Client: A loop tyrosine stands out on my target, the UPF0179 protein ENT95_02155 from Candidatus Bathyarchaeota archaeon. The first helix of my 68-residue minibinder lies against it.

Target: MVGGRDKRIRTIVTLVGVGQAKVGELFVHKGSGVKCAECRYFNVCVKNLESGRLYRIVGLRNRVLKCEVYEVDMRVVEVVEAEILAAVPSKQAIKGVLLIFCSQRCEKQDCNNYDLCLPEYLRDGDRCEVVEVYGSISCPKGLQLSRVLLRRAPPS

Starting binder: MSKSFSKADQKLLRNFLYYFQRQHIALSKQKRSTKKRRKEAMFRLARSLYSDKKKQKRVAKLLKEYLQ

Modelled complex:
């Protein structure tokens, strides 16, 4: 794709503290603070992000303003929802395919792959594109699982 | 812990903690949510959130006392 932008990756404009405003920085959005709902910047600062999701800063803009709620200087940035490593059934691990993510509900917290089977920033029912496939992983329970990189697809 | 902090320090610490609860640095794409990692993320944020270096140092000090 020459000269075009990738329309499948949604870039969101939001605000972060000026010291956080670095390309590549990861952050978790946890939703609104109590007083944020009355802030003039609520829509760009809070409402345009989904609570409990991981975001990555991909661009910086030359706009700085003050958050009067937390007394923090804020910068306008561009973010994307971060791609998440996860374990999925190997038959679903096909690059470019959409799947409905379902966790394996494994109770073995000492498993080396626990964070892949129960990724913190995905939820059961999330529509995801398989961005990359990294191969099979060991499962003490004998499940046929593959390590993949997932990107949530926007709802239609 | 109200005895250990002045009203100004309580406000400063409260504002920081509420900001962290709303939006915080993730140290890993995959591995979050341990108490140790959350504490580490708090200190990293305290050192990077503010442009005012005196405020930055004060918040980091208060956070250290709060988490003892």
């Amino acid at each position: 794709m020459v000269g075009g932008r990738d329309k499948r990756i949604r870039t969101i404009v939001t605000l972060v503290g000026v010291g956080q405003a670095k390309v590549g920085e990861l952050f978790v959005h946890k939703g609104s603070g109590v007083k944020c709902a009355e802030c003039r910047y609520f829509n760009v600062c809070v409402k345009n992000l989904e609570s409990g999701r991981l975001y990555r800063i991909v661009g910086l803009r030359n706009r700085v303003l003050k958050c009067e709620v937390y007394e923090v200087d804020m910068r306008v940035v561009e973010v994307v929802e971060a791609e998440i490593l996860a374990a999925v059934p190997s038959k679903q691990a096909i690059k470019g395919v959409l799947l409905i993510f379902c966790s394996q509900r494994c109770e073995k917290q000492d498993c080396n792959n626990y964070d892949l089977c129960l990724p913190e920033y995905l939820r059961d029912g999330d529509r995801c594109e398989v961005v990359e496939v990294y191969g099979s992983i060991s499962c003490p329970k004998g499940l046929q699982l593959s390590r993949v990189l997932l990107r949530r697809a926007p709802p239609s | 812990m109200s005895k250990s902090f002045s009203k100004a320090d309580q406000k400063l610490l409260r504002n920081f903690l509420y900001y962290f609860q709303r939006q915080h640095i993730a140290l890993s794409k995959q591995k979050r949510s341990t108490k140790k990692r959350r504490k580490e993320a708090m200190f990293r944020l305290a050192r990077s959130l503010y442009s005012d270096k005196k405020k930055q140092k004060r918040v980091a000090k208060l956070l250290k006392e709060y988490l003892q």

Consultant: That is target Y70, which meets binder N15, Y18, Y19 and R22. The binder's short strand pairs with the target's around V28, and the following loop and helices extend the interface. All structures and binding effects here are computed predictions, not measurements.

Client: Does the Y18E and R22P variant bind less well than the starting design, our incumbent?

Consultant: Yes, far less well, by prediction. At the end of the binder's first helix, R22 hydrogen-bonds to the backbones of target K30 and C45. Proline may distort that region, while glutamate removes an aromatic neighbour of target Y70. The variant has no reliable pose, and neither substitution can be blamed alone.

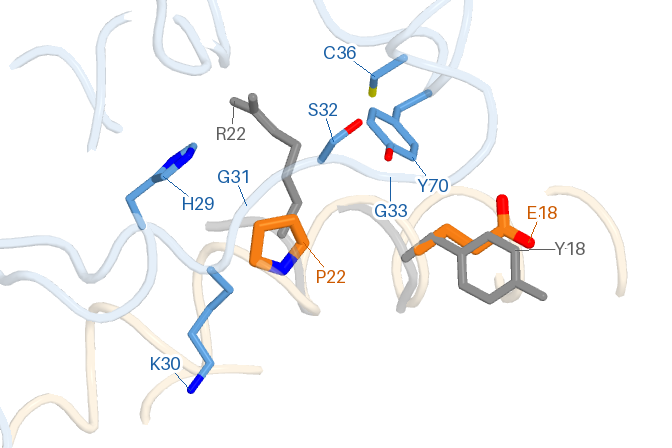
Y18E and R22P overlaid on the earlier pose, with old side chains gray, new ones orange and target residues, including K30 and Y70, blue. In every panel, a dashed line is a polar contact in that particular model; the description keeps to bonds found in a majority of the models.

Client: Would K29S be considered affinity-maturing?

Consultant: No, predicted affinity stays about flat. Binder loop residue K29 rests on target L54, which serine only grazes, while binder A26 gains contact with target F27. The lysine seems dispensable.

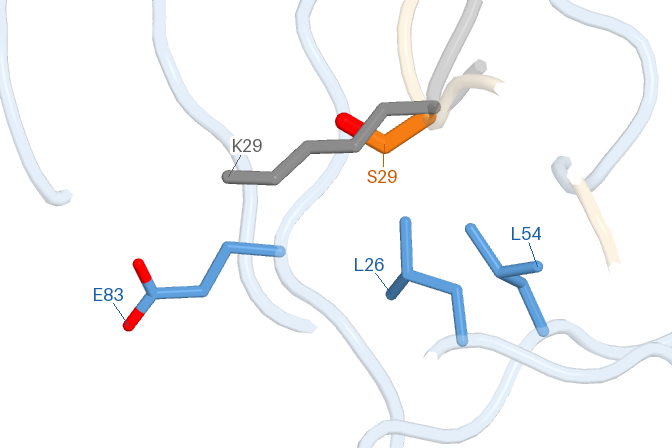
K29S beside target L26, L54 and E83.

Client: How does R32E alter the interaction?

Consultant: The modelled interaction is diminished. This binder loop arginine only brushes target E120, but glutamate finds no stable partner, and binder S33 loses its hydrogen bond to E120. A shift in the loop may contribute.

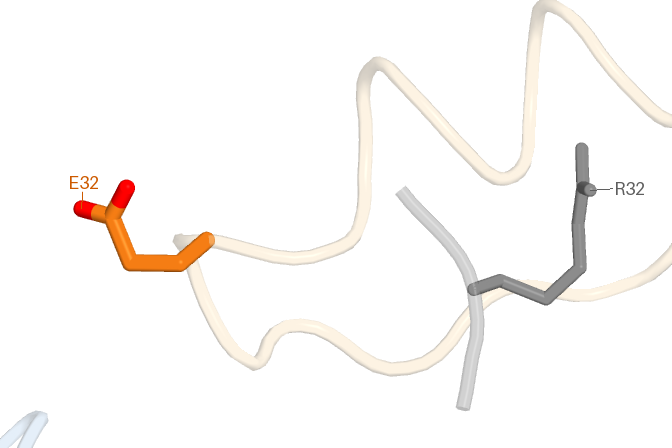
R32E, with the old binder overlaid on the new pose and no target residue close enough to draw.

Client: What does H24W do to affinity?

Consultant: It leaves predicted affinity about where it is. In the binder's strand, tryptophan keeps the backbone hydrogen bond and packing with target V28. It loses target K30, perhaps offset by binder I25 settling against target Q20 and E25.

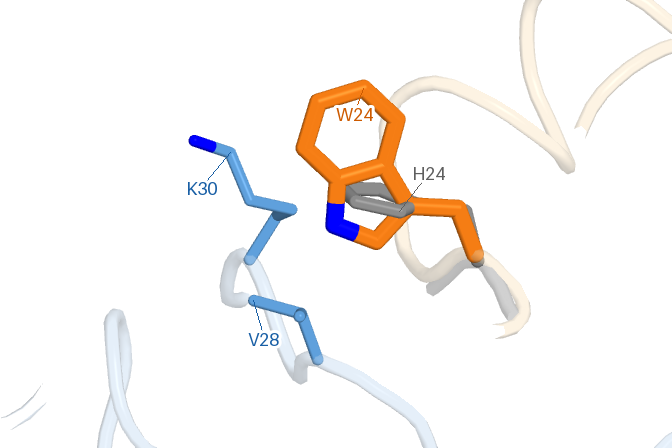
H24W beside target V28 and K30.

Client: Would ordering S48L give me a better binder?

Consultant: No, an equivalent one is expected. In the binder's second helix, S48 shares a backbone hydrogen bond with target G19. Leucine merely skims that area, apparently adding no useful hydrophobic contact.

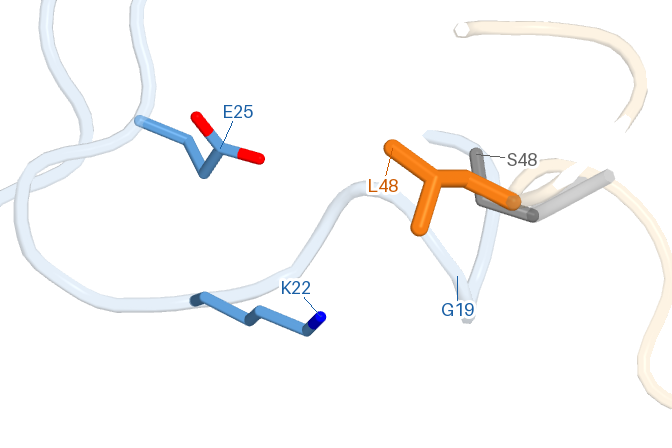
S48L near target G19, K22 and E25.

Client: Does the R32N and R44N variant bind less well than the incumbent?

Consultant: Yes, predicted binding is weaker. Neutral asparagine cannot replace the salt bridge from R44, in the binder's second helix, to target E25. Neither asparagine holds a contact, and binder S33 loses its bond to target E120, so either substitution could be responsible.

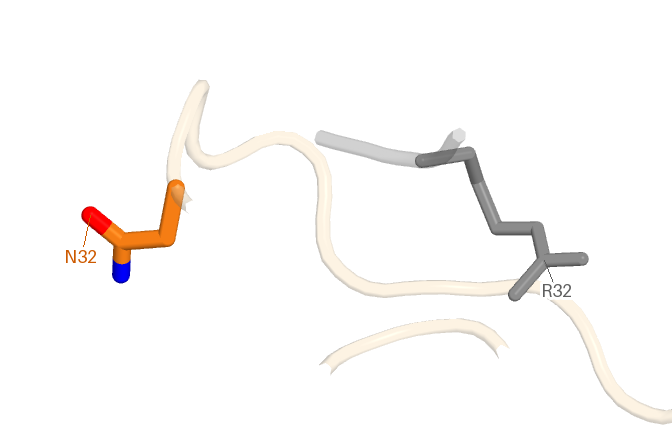
R32N, with the old binder overlaid on the new pose and no target residue within drawing range.

Client: Would Q21Y mature affinity?

Consultant: No, it sharply erodes predicted affinity, leaving no dependable pose. Q21, in the binder's first helix, hardly reaches target K30, so its contacts don't explain the loss.

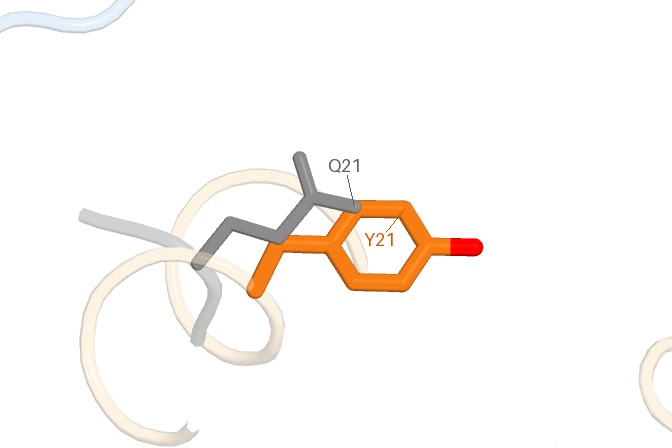
Q21Y overlaid on the earlier pose, with no target residue near enough to show.

Client: How do R22V and Q23L alter the interaction?

Consultant: It is greatly diminished in the prediction, with no trustworthy pose. These positions join the binder's first helix to its strand, with R22 bonding to target backbone and Q23 lying against target F27. Losing both polar side chains may unsettle the junction.

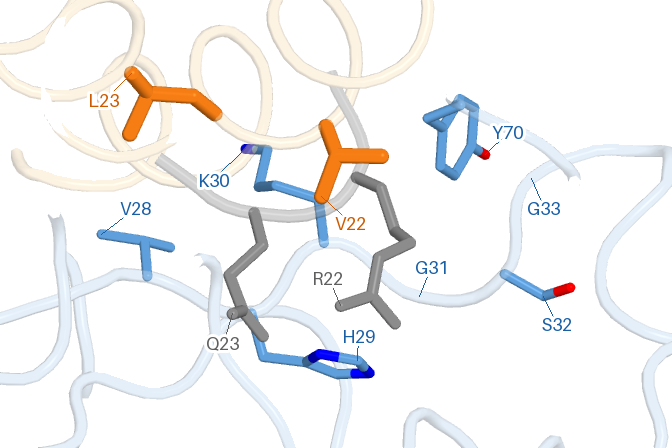
R22V and Q23L overlaid on the earlier pose, near target V28, H29, K30 and Y70.

Client: What do H24Y and K29P do to affinity?

Consultant: Computed affinity is essentially unchanged. Tyrosine, another flat ring, preserves histidine's contacts with target V28 and K30, while proline trades target L54 for L26.

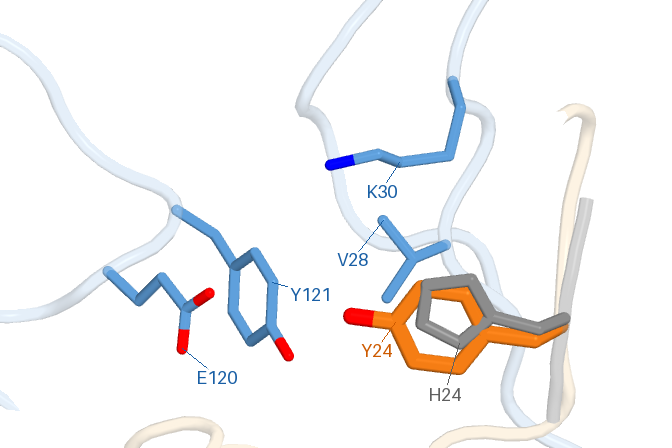
H24Y with target V28, K30, E120 and Y121.

Client: Would ordering K29A with R32D give me a better binder?

Consultant: No, a comparable one is predicted, so the starting design stays. Alanine only grazes target L54. Binder S33 loses its hydrogen bond to target E120, but the backbone of binder D32 makes one instead, which may explain why this acidic residue is tolerated.

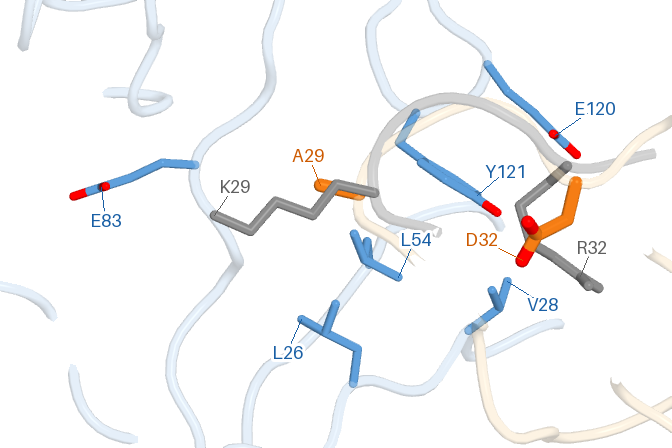
K29A and R32D near target L26, L54 and E120.

Client: Does the K29S and Q30Y variant bind less well than the incumbent?

Consultant: No, it is predicted to bind better, and both substitutions carry forward. In the binder loop, Q30 meets only target L85, whereas Y30 also covers target D115 and L116. Since K29S alone is neutral, the gain probably comes from the broad ring reaching both leucines.

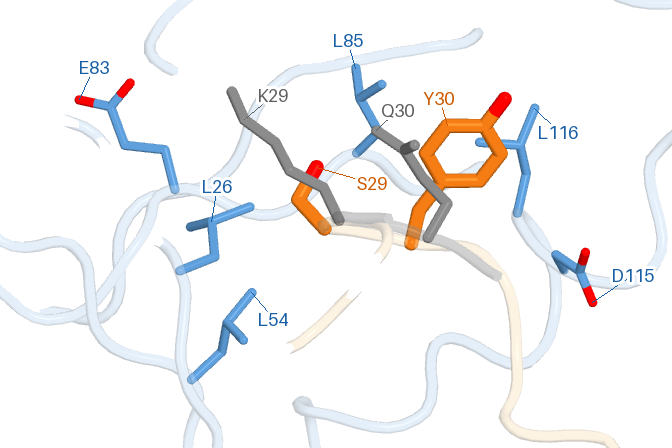
K29S and Q30Y with target L54, L85, D115 and L116.

Client: Would R22L with L49H be affinity-maturing?

Consultant: No, predicted affinity falls below the new incumbent's. Binder L22 keeps the backbone bond to target K30 but cannot make arginine's side-chain bond to target C45. In the loop after the binder's second helix, H49 keeps target V72 and adds bonds to target G19 and D73, while binder Y19 loses target Q20. Extra contacts need not mean a net gain.

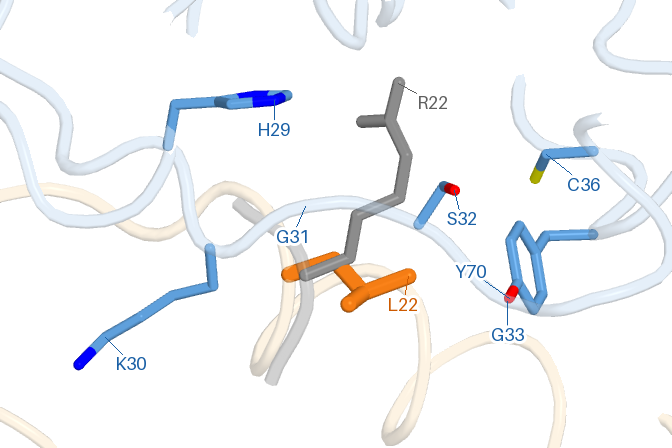
R22L beside target K30, S32, G33 and Y70.

Client: How do S29L and Y30L alter the interaction?

Consultant: The predicted interaction weakens. Binder L29 picks up target L26, but binder L30 holds only target L116, giving up L85 and D115. Leucine plausibly lacks tyrosine's span, though the pair isn't separated.

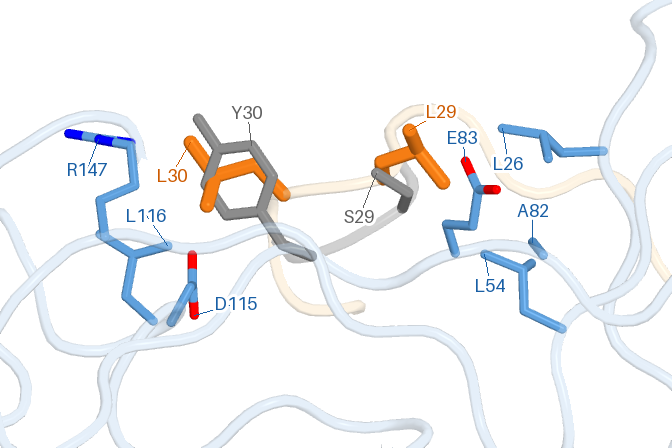
S29L and Y30L near target L26, L54, D115 and L116.

Client: What do R32Y and L49M do to affinity?

Consultant: They greatly reduce it in the model. In this incumbent, binder R32 lies along target Y114 and D115 and hydrogen-bonds to the L118 backbone. Tyrosine keeps none of that, and binder S33 releases target E120. Methionine retains target V72 and adds G17, so I suspect R32Y, without proof.

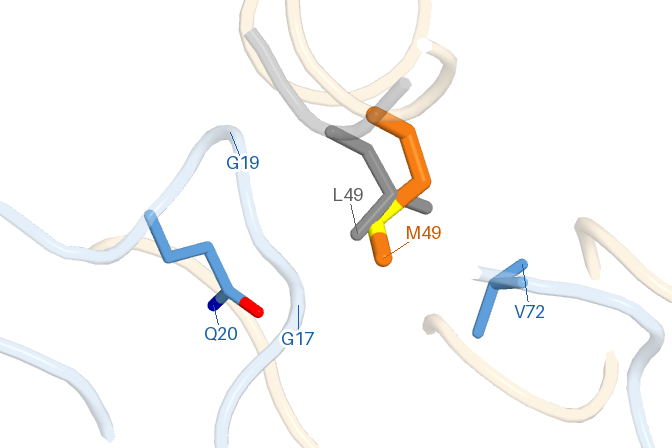
L49M with target G17, G19, Q20 and V72.

Client: Would ordering L45Q give me a better binder?

Consultant: Yes, a far better one is predicted, and it becomes the incumbent. In the binder's second helix, leucine simply rests against target Q20, whereas glutamine hydrogen-bonds to it. An amide seems the better partner for that polar side chain, even though binder Y19 gives up its bonds to target G17 and Q20.

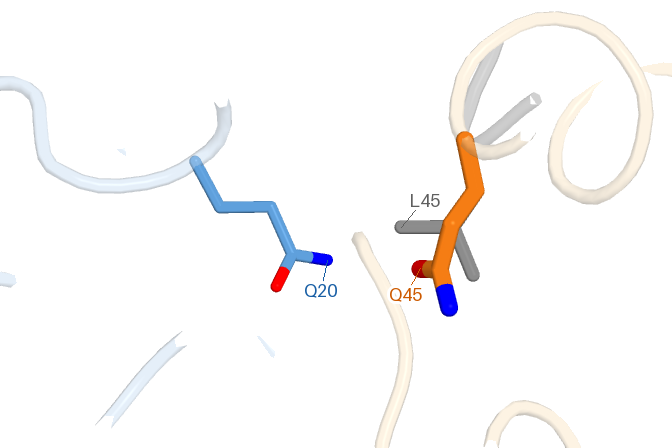
L45Q beside target Q20.

Client: Does the H24L variant bind less well than the incumbent?

Consultant: Yes, modelled binding is much weaker. Leucine keeps the backbone bond to target V28 but loses the packing against V28 and K30. Since tryptophan and tyrosine are tolerated in the starting design, this position appears to prefer a ring.

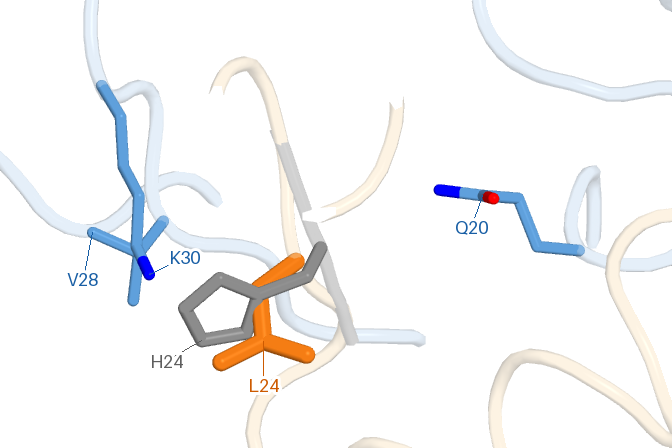
H24L with target Q20, V28 and K30.

Client: Would Y19V with I25P mature affinity?

Consultant: No, predicted affinity drops steeply. The smaller valine still reaches target Y70 but not M74. Proline nearly loses target Q20 and may distort the binder's strand, where Q23 loses hydrogen bonds to target L15 and H29. Either substitution could contribute.

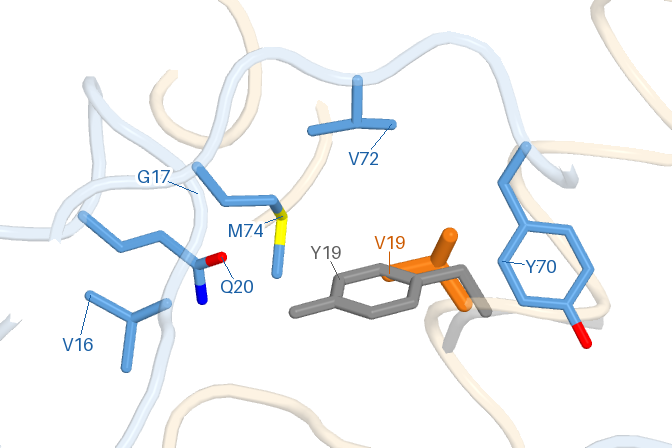
Y19V near target Q20, Y70, V72 and M74.

Client: Which design is best overall?

Consultant: The one carrying K29S, Q30Y and L45Q. It is predicted to bind far better than the start, with a confidently modelled interface.

Final binder: MSKSFSKADQKLLRNFLYYFQRQHIALSSYKRSTKKRRKEAMFRQARSLYSDKKKQKRVAKLLKEYLQ

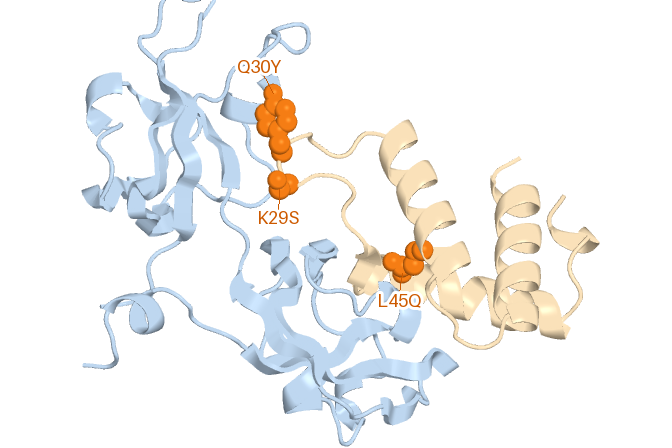
The final complex, with the target pale blue, the binder pale orange and the K29S, Q30Y and L45Q side chains as orange spheres.

Client: What does this target want from a binder?

Consultant: The predictions favor a hydrogen-bonding amide at binder position 45 for target Q20, a broad aromatic at 30 across target L85, D115 and L116, and a ring at 24 against target V28. They also favor keeping binder Y18 and Y19 around target Y70, Q21, R22 and Q23 where helix meets strand, and R32 near target D115, though most of that evidence comes from paired substitutions. Binder position 29 is permissive, and 48 accepts leucine.

They argue against leucine at binder position 24, tyrosine at 21 and glutamate at 32 and, less certainly, against tyrosine at 32 or proline at 22 or 25, where the binder's backbone lines up with the target's.